# Side-chain swaps in a nanobody designed against BasR

The target is BasR, a transcriptional regulatory protein of Enterobacteriaceae; the sequence used may cover just one domain.

Target sequence: MIRRYQGHSDNLLSDGDLTLNLQTQQVLQQSRPVEVTPKEFALLTRLIMRTGQTVHRETLQQDIYSWQDDPGSNTLEVHIHNLRRKLGRDRIKTVRGVGYRLESQK

Starting nanobody (VHH): QVQLVESGGGLVQAGGSLRLSCAASGFTLDILKMAWFRRAPGKEREFVAAINFFGVFTFYTDSVKGRFTISRDHAKNTVSLQMNSLRPEDTAVYYCAATTLPARKPPVESFNYWGQGTRVTVSA

Folding the sequences together gives this model.
């Protein structure tokens, strides 16, 4: 299963103190709930599956938009900003001109 | 490579229900969406429903909203299409599809992996 990479299981994705439950869409950091929107959850899921690797901006946009949506109506940058505020600003790094990366915790 | 195999097609009377399944293998982390398309006799392939690979977002063409439900089983790596209140105009070959590509218009051009199709016939 794709979710078994990097310490993941069928329903749980984790890195350090960050845990995502794919069934419930719950996010825990330091064993405490972090309230996220559906779009934030989708972005975080992609990022945690590729922890330590840069995910291209267009891939992340595809995780939260469809060809039926106006691509300019919800900017990816707003959602990333909100995730940074909720998780800590150092957890998600911008790779200028490319995209974003979730930094692995030791 | 991603390989997609549909099942669950058949003959059903109008008003009935049918559930299609799509088994995916050769999986990559690059897959963004999975979808169902259909081709009615004498027509072009048209979009039916899609679901984000990891997720929670589902998308439907207007003619099937409220009747069809796309879902994903993460454990079995399958995508399903539950079709309720079927109508004769739903008669088509149904194709499972997946994409690693940016969104394009029309939606059929956004998908680069295709199954062989499963036939659904809805009798009056």
């Amino acid at each position: 299963m794709i979710r078994r990479y990097q310490g993941h299981s069928d329903n749980l994705l984790s890195d350090g103190d960050l845990t995502l439950n794919l069934q419930t869409q719950q996010v825990l950091q330091q064993s405490r709930p972090v309230e996220v929107t559906p779009k934030e959850f989708a972005l975080l899921t992609r990022l945690i599956m590729r922890t330590g690797q840069t995910v291209h901006r267009e891939t992340l946009q595809q995780d939260i938009y469809s060809w039926q949506d106006d691509p300019g109506s919800n900017t990816l940058e707003v959602h990333i900003h909100n995730l940074r505020r909720k998780l800590g600003r150092d957890r998600i790094k911008t790779v200028r001109g490319v995209g974003y990366r979730l930094e692995s915790q030791k | 490579q991603v390989q997609l195999v549909e099942s669950g097609g058949g003959l059903v009377q109008a008003g009935g229900s049918l559930r299609l399944s799509c088994a995916a293998s050769g999986f990559t982390l690059d897959i963004l969406k999975m979808a169902w398309f259909r081709r009615a006799p004498g027509k072009e392939r048209e979009f039916v429903a899609a679901i984000n690979f990891f997720g929670v977002f589902t998308f439907y063409t207007d003619s099937v909203k409220g009747r069809f439900t796309i879902s994903r089983d993460h454990a079995k790596n399958t995508v399903s299409l539950q079709m309720n209140s079927l109508r004769p105009e739903d008669t088509a070959v149904y194709y499972c599809a997946a994409t690693t590509l940016p969104a394009r218009k029309p939606p059929v051009e956004s998908f680069n992996y295709w199954g062989q199709g499963t036939r659904v016939t809805v009798s009056a």

The site on BasR includes a helical stretch from Pro38 to Arg50, another from Glu58 to Ile64, and the following loop, which carries Tyr65, Ser66 and Trp67. The nanobody meets it mainly through its three binding loops, CDR1, CDR2 and CDR3. Residues are numbered sequentially along each chain, not by an antibody scheme.

All structures and outcomes here are computed predictions, and none comes from an experiment. Each variant makes one swap in the template, which is the best design so far and is initially the starting nanobody.

## 1. F53I

Replacing Phe53 in CDR2 with isoleucine is predicted to leave the complex about as stable as before. The phenylalanine has no consistent partner on BasR, and the isoleucine only grazes target Arg46. Nearby, the backbone of nanobody Ile31 loses its hydrogen bond to that arginine. Neither side chain appears to contribute much in this setting, and the template keeps Phe53.

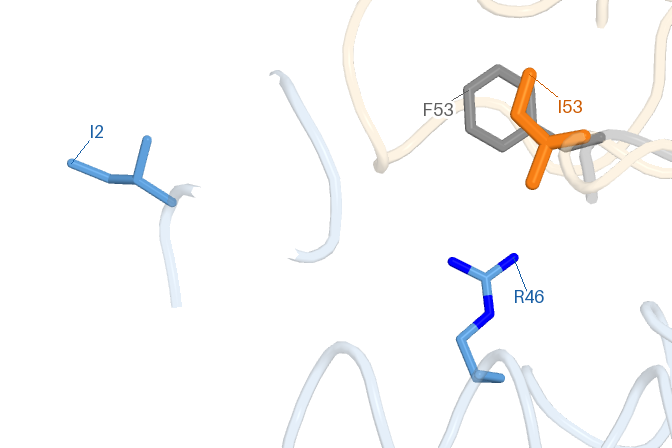
The F53I swap, with the old side chain in gray, the new one in orange, and target Ile2 and Arg46 in blue. In every panel, a dashed line is a polar contact in that particular model; the text follows the consensus of the predictions, so the two can differ.

## 2. L29E

Glutamate in place of Leu29 in CDR1 makes little difference to predicted stability. The leucine rests against target Tyr5 while its backbone hydrogen-bonds to target Arg46 and Arg50; the glutamate merely brushes target Met1. Nanobody Ala103 also leaves target Trp67. In possible compensation, nanobody Asp30 gains a salt bridge to target Arg46, and nanobody Pro102 meets target Glu58. The swap is not kept.

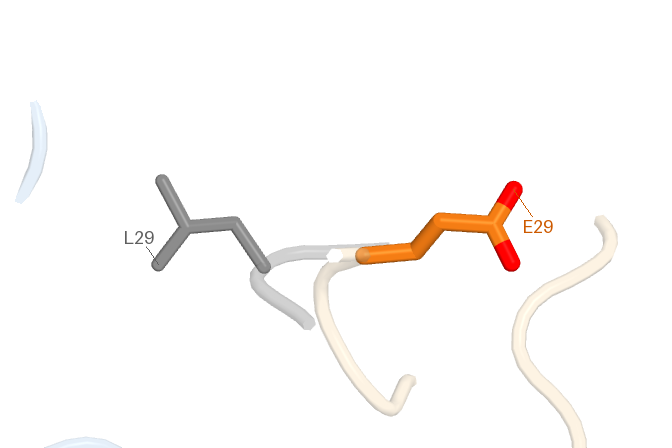
The L29E swap, with the old nanobody laid onto the new pose and no target residue near enough to draw.

## 3. L32I

Changing Leu32 in CDR1 to isoleucine is predicted to be neutral. Both isomers lie against target Thr59 and Gln62, and the only addition is a contact between nanobody Pro102 and target Glu58. This spot seems to accept either branching pattern in a nonpolar side chain of this size. Leu32 stays.

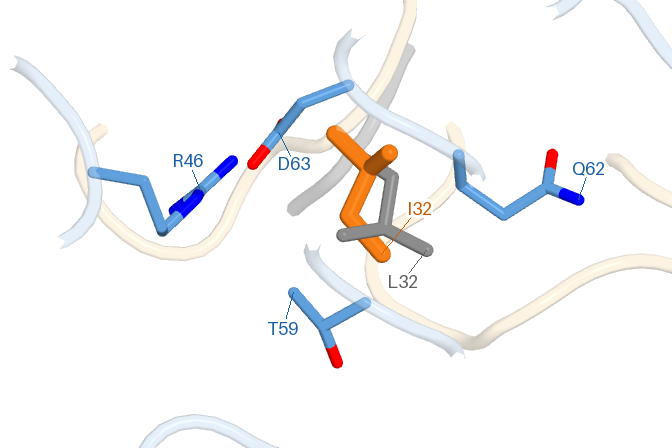
The L32I swap among target Arg46, Thr59, Gln62 and Asp63.

## 4. P102Y

Tyrosine at the CDR3 position of Pro102 is predicted neither to stabilize nor to destabilize the complex. The proline skims target Glu58 and Gln62, whereas the larger aromatic ring settles against both. However, nanobody Ala103 loses touch with target Trp67, so the gain and the loss may cancel. The template is unchanged.

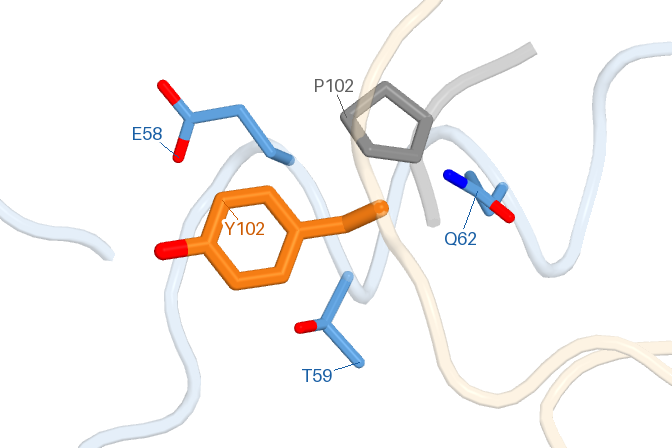
The P102Y swap beside target Glu58, Thr59 and Gln62.

## 5. V56T

Predicted stability holds level when Val56 in CDR2 becomes threonine, which has a similar shape but carries a hydroxyl. The valine makes only glancing contact with target Gln25 and Pro38, while the threonine sits against target Gln25 and Phe41.

Elsewhere, nanobody Pro102 reaches target Glu58, and nanobody Ala103 trades its contact with target Trp67 for a backbone hydrogen bond to target Gln62. The salt bridge from nanobody Asp30 to target Arg50 disappears. The reshuffle brings no net benefit, so Val56 remains.

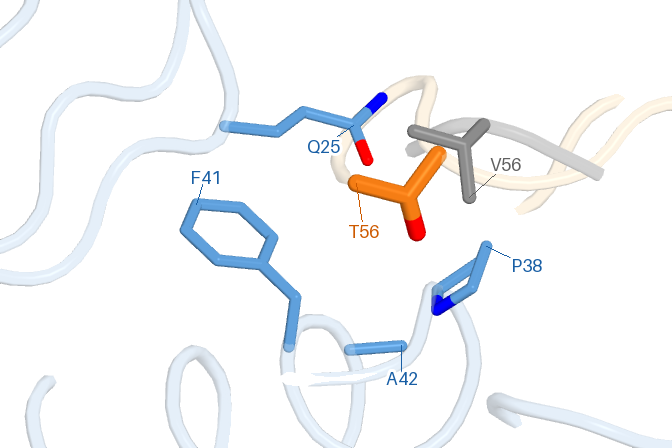
The V56T swap near target Gln25, Pro38, Phe41 and Ala42.

## 6. K33V

Swapping Lys33 in CDR1 for valine has no appreciable predicted effect. The lysine hydrogen-bonds to target Gln62 and to the backbones of target Gln62 and Tyr65, and it leans on target Trp67. A valine side chain cannot form those bonds, though it still touches BasR's Gln62 and Trp67.

Nanobody Ile31 also loses its backbone bond to target Arg46. New packing may make up the difference, as nanobody Val56, Phe57 and Pro102 pick up target Phe41, Ala42 and Glu58, respectively. The template retains Lys33.

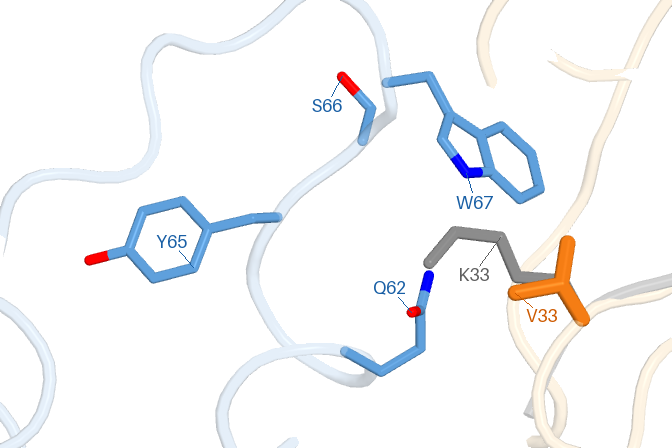
The K33V swap facing target Gln62, Tyr65, Ser66 and Trp67.

## 7. P106L

Leucine in place of Pro106 in CDR3 is predicted to stabilize the complex. The proline makes no lasting contact with BasR, but the leucine reaches target Trp67, whose broad indole ring suits a nonpolar partner.

The nanobody also shifts on the target. Its Phe57 now meets target Ser66 and Trp67, its Phe59 moves from that serine to the tryptophan, and its Lys33 gives up the bonds to the backbones of target Gln62 and Tyr65. Fuller burial of the tryptophan plausibly explains the gain, although removing a rigid proline may also let the loop adjust. This variant becomes the template.

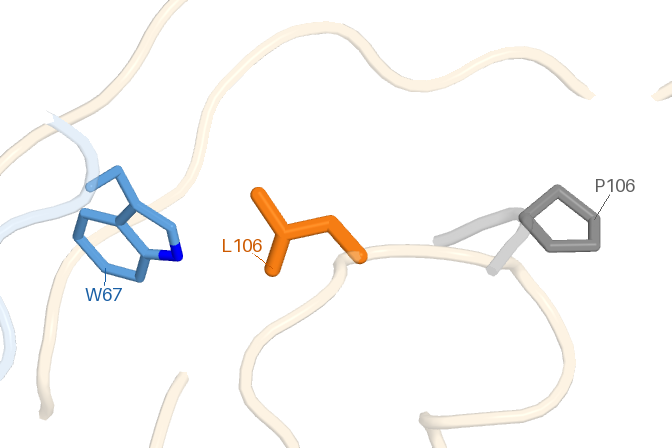
The P106L swap at target Trp67, with the old nanobody laid onto the new pose.

## 8. V56I

On the new template, lengthening Val56 in CDR2 to isoleucine leaves predicted stability much the same. The valine touches target Pro38, and the extra carbon extends that contact to target Phe41 and Ala42. More contact does not always mean a better design, and the swap is not carried forward.

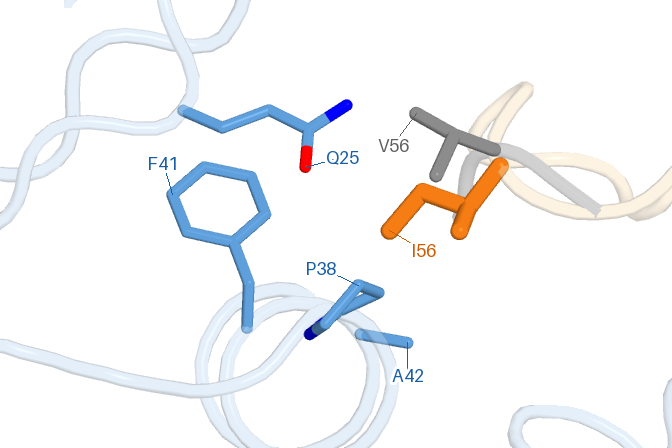
The V56I swap alongside target Gln25, Pro38, Phe41 and Ala42.

## 9. N52L

Turning Asn52 in CDR2 into leucine is predicted to destabilize the complex severely. The asparagine hydrogen-bonds to the backbone of target Asp63. With leucine, the nanobody cannot be placed reliably on BasR, so its new contacts are unknown. Leucine is similar in size but has no amide, which suggests that the hydrogen bond matters. Asn52 is retained.

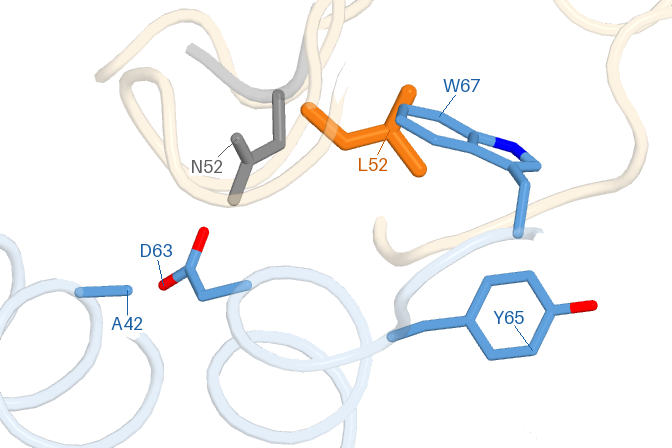
The N52L variant laid onto the template's pose, near target Ala42, Asp63, Tyr65 and Trp67.

## 10. N52V

Valine at the same position also brings a large predicted loss of stability. It cannot reproduce the asparagine's bond to the backbone of target Asp63, and no dependable arrangement of the two proteins emerges. Since valine is smaller than leucine, excess bulk alone is an unlikely explanation for both results. The template stands.

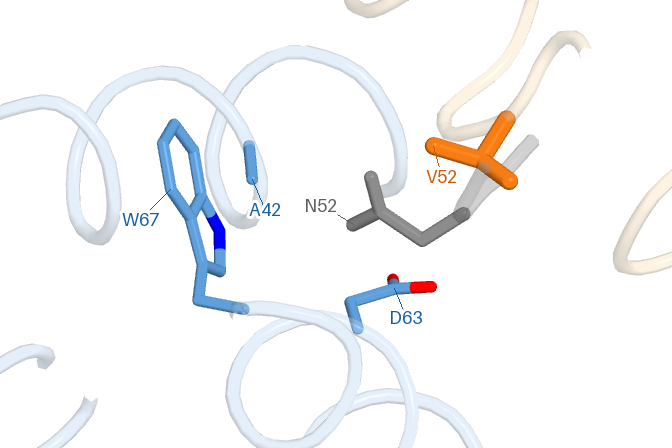
The N52V swap with target Ala42, Asp63 and Trp67.

## 11. L32E

A glutamate replacing Leu32 in CDR1 is predicted to destabilize the complex greatly. In the template, the leucine lies against target Thr59; the variant's placement is too uncertain to describe. Isoleucine is tolerated here on the starting design, so charge is a likely culprit. A carboxylate is costly to pull out of water, and target Asp63 nearby could repel it. Leu32 stays.

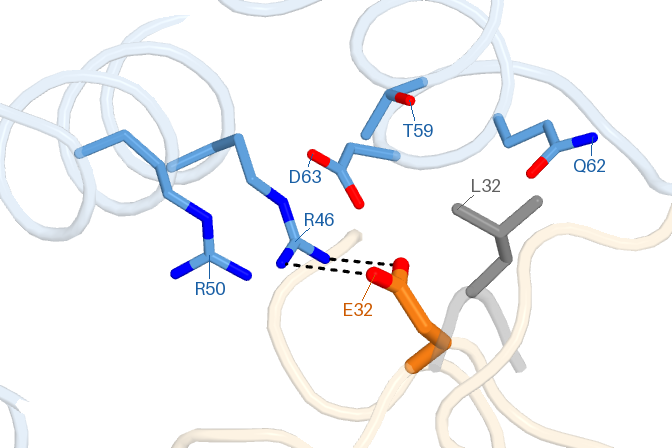
The L32E swap amid target Arg46, Arg50, Thr59, Gln62 and Asp63.

## 12. K33F

With phenylalanine instead of Lys33 in CDR1, the complex is predicted to be less stable. The template's lysine hydrogen-bonds to target Gln62 and lies along target Trp67, while the variant yields no trustworthy structure. Valine also lacks the hydrogen bond yet is neutral on the starting design, so the rigid, bulky ring may simply fit poorly. The swap is set aside.

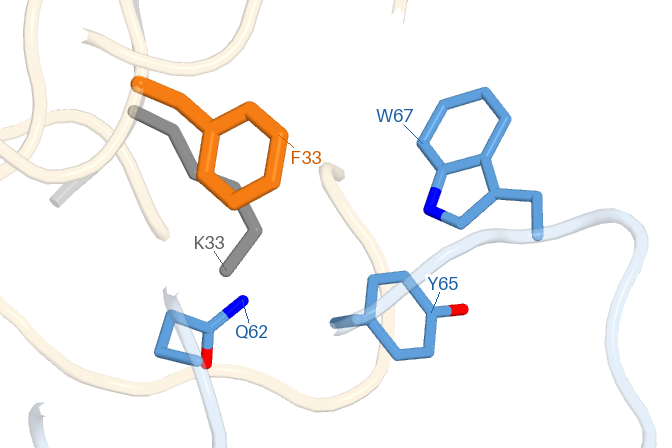
The K33F swap next to target Gln62, Tyr65 and Trp67.

## 13. F54D

Exchanging Phe54 in CDR2 for aspartate is predicted to destabilize the complex sharply. The ring covers Thr45, Arg46 and Met49 on a BasR helix, and with aspartate the nanobody's position becomes uncertain. An acid might look like a good partner for the arginine, but much of this patch is nonpolar, and burying a charge against it probably costs too much. The template does not change.

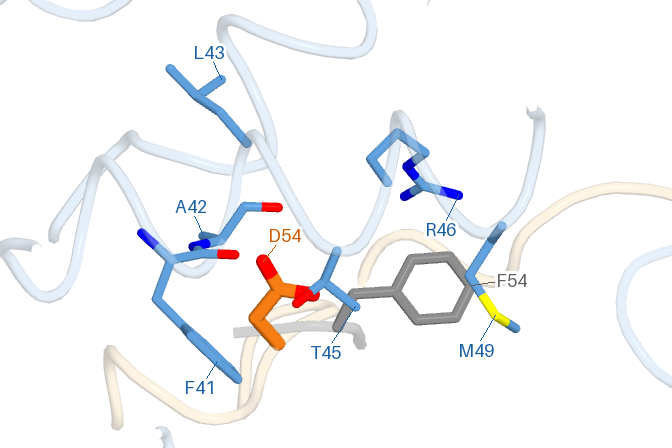
The F54D variant laid onto the template's pose, with target Phe41, Ala42, Leu43, Thr45, Arg46 and Met49.

## 14. F54A

Trimming Phe54 to alanine is predicted to stabilize the complex substantially. Where the ring spans target Thr45, Arg46 and Met49, the methyl group tucks against target Ala42 and Thr45. Its neighbors gain contacts too: nanobody Phe53 now lies on target Thr45 and Arg46, and nanobody Val56 reaches target Phe41.

A reasonable inference is that the large ring, despite its own contacts, keeps the rest of CDR2 from seating well. The result also suggests that aspartate suffers from its charge rather than from the missing ring. This variant, which also carries P106L, becomes the template.

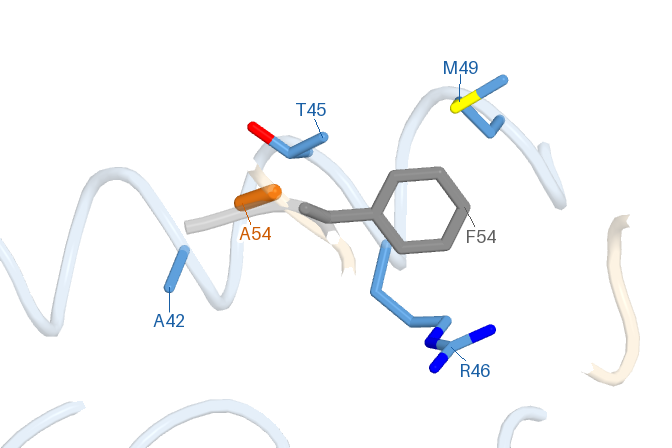
The F54A swap against target Ala42, Thr45, Arg46 and Met49.

## 15. P102Q

Little changes in predicted stability when glutamine replaces Pro102 in CDR3. In this template the proline contacts target Glu58 and Gln62. Glutamine keeps only the first, and nanobody Ala103 loses its backbone hydrogen bond to the second. Together with the tyrosine variant, this points to a permissive position. Pro102 remains.

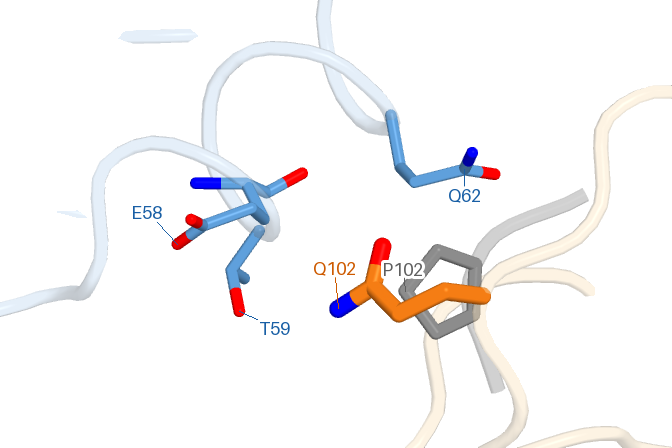
The P102Q swap near target Glu58, Thr59 and Gln62.

## 16. F59I

Isoleucine for Phe59 in CDR2 comes out roughly even with the template in predicted stability. Both side chains rest on target Trp67, so nonpolar contact seems sufficient here, with no need for an aromatic ring. The template keeps Phe59.

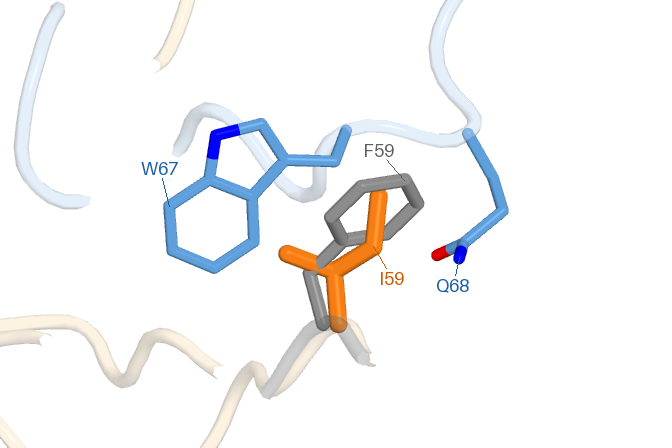
The F59I swap beside target Trp67 and Gln68.

## 17. F53L

Substituting leucine for Phe53 in CDR2 is predicted to destabilize the complex strongly. The phenylalanine now spans target Thr45, Arg46 and Met49, and leucine holds the last two but misses the threonine. A broad, flat ring probably covers this helix face better.

Isoleucine is neutral at this position on the starting design, but there nanobody Phe54 occupies the patch. Phe53 appears to have inherited that role, which shows how tolerance at one position can depend on its neighbor. The swap is dropped.

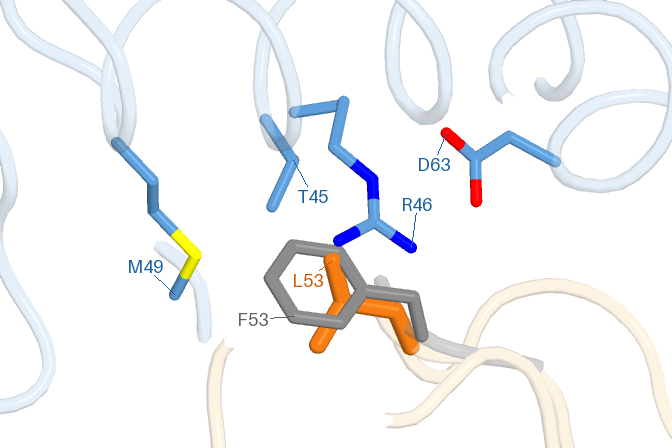
The F53L swap facing target Thr45, Arg46, Met49 and Asp63.

## 18. A50V

Enlarging Ala50 in CDR2 to valine has essentially no effect on predicted stability. Either residue touches target Trp67, so there seems to be room for the two extra carbons but little to gain from them. Ala50 stays.

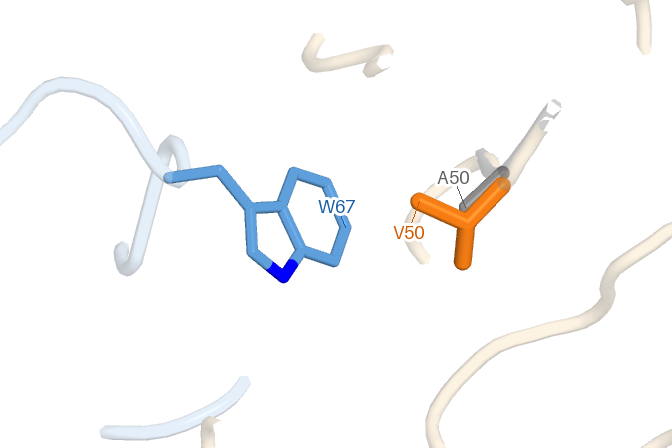
The A50V swap next to target Trp67.

## 19. N52F

Phenylalanine in place of Asn52 in CDR2 is predicted to destabilize the complex by a wide margin. In this template the asparagine both bonds to the backbone of target Asp63 and touches target Trp67. The variant gives no reliable geometry to compare. Crowding may contribute, but all three replacements tried here share the loss of the polar amide, making that the simplest explanation. The template keeps Asn52.

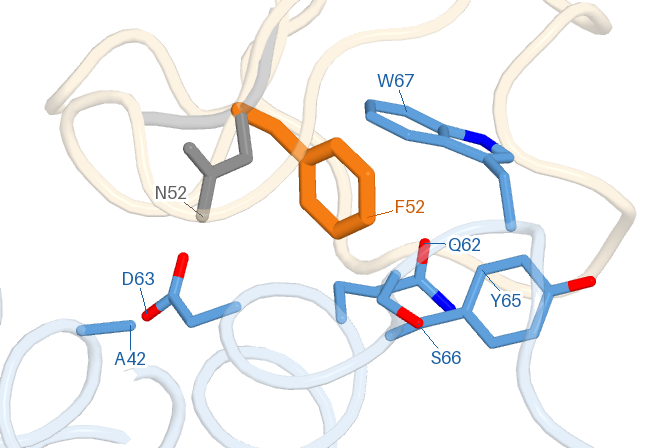
The N52F variant laid onto the template's pose, among target Ala42, Gln62, Asp63, Tyr65, Ser66 and Trp67.

## The final design

The best design of the series carries P106L and F54A. It is predicted to form a far more stable complex than the starting nanobody, and its interface is modelled with confidence.

Final nanobody: QVQLVESGGGLVQAGGSLRLSCAASGFTLDILKMAWFRRAPGKEREFVAAINFAGVFTFYTDSVKGRFTISRDHAKNTVSLQMNSLRPEDTAVYYCAATTLPARKLPVESFNYWGQGTRVTVSA

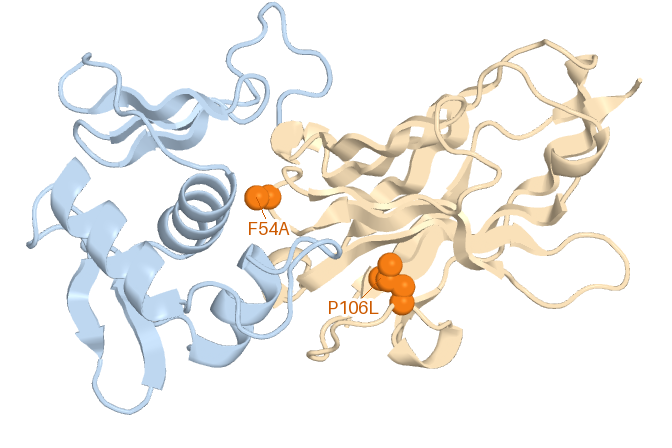
The whole final complex, with BasR in pale blue, the nanobody in pale orange, and the side chains changed by F54A and P106L as orange spheres.

## What BasR wants from a binder

The predictions favor nonpolar side chains gathered around target Trp67. Leucine is preferred to proline at nanobody position 106, where it joins Ala50, Phe57 and Phe59 around the indole. Valine at 50 and isoleucine at 59 serve about as well as the originals.

Along the BasR helix bearing Thr45, Arg46 and Met49, they favor an aromatic ring at nanobody position 53 paired with a small, uncharged residue at 54. Aspartate at 54 is best avoided, as is leucine at 53 once 54 is alanine.

At the other helix, they favor keeping nanobody Asn52, which bonds to the backbone of target Asp63; every hydrophobic replacement tried is heavily penalized. Nanobody position 32 suits leucine or isoleucine against target Thr59 and Gln62, but not glutamate. Position 33 accepts lysine, or valine on the starting design, while phenylalanine is disfavored. CDR1 also ties into target Arg46 and Arg50 through backbone hydrogen bonds and a salt bridge from nanobody Asp30, though some of these come and go with little predicted effect. Nanobody positions 56 and 102 tolerate every swap tried, but extra contact there brings no predicted gain.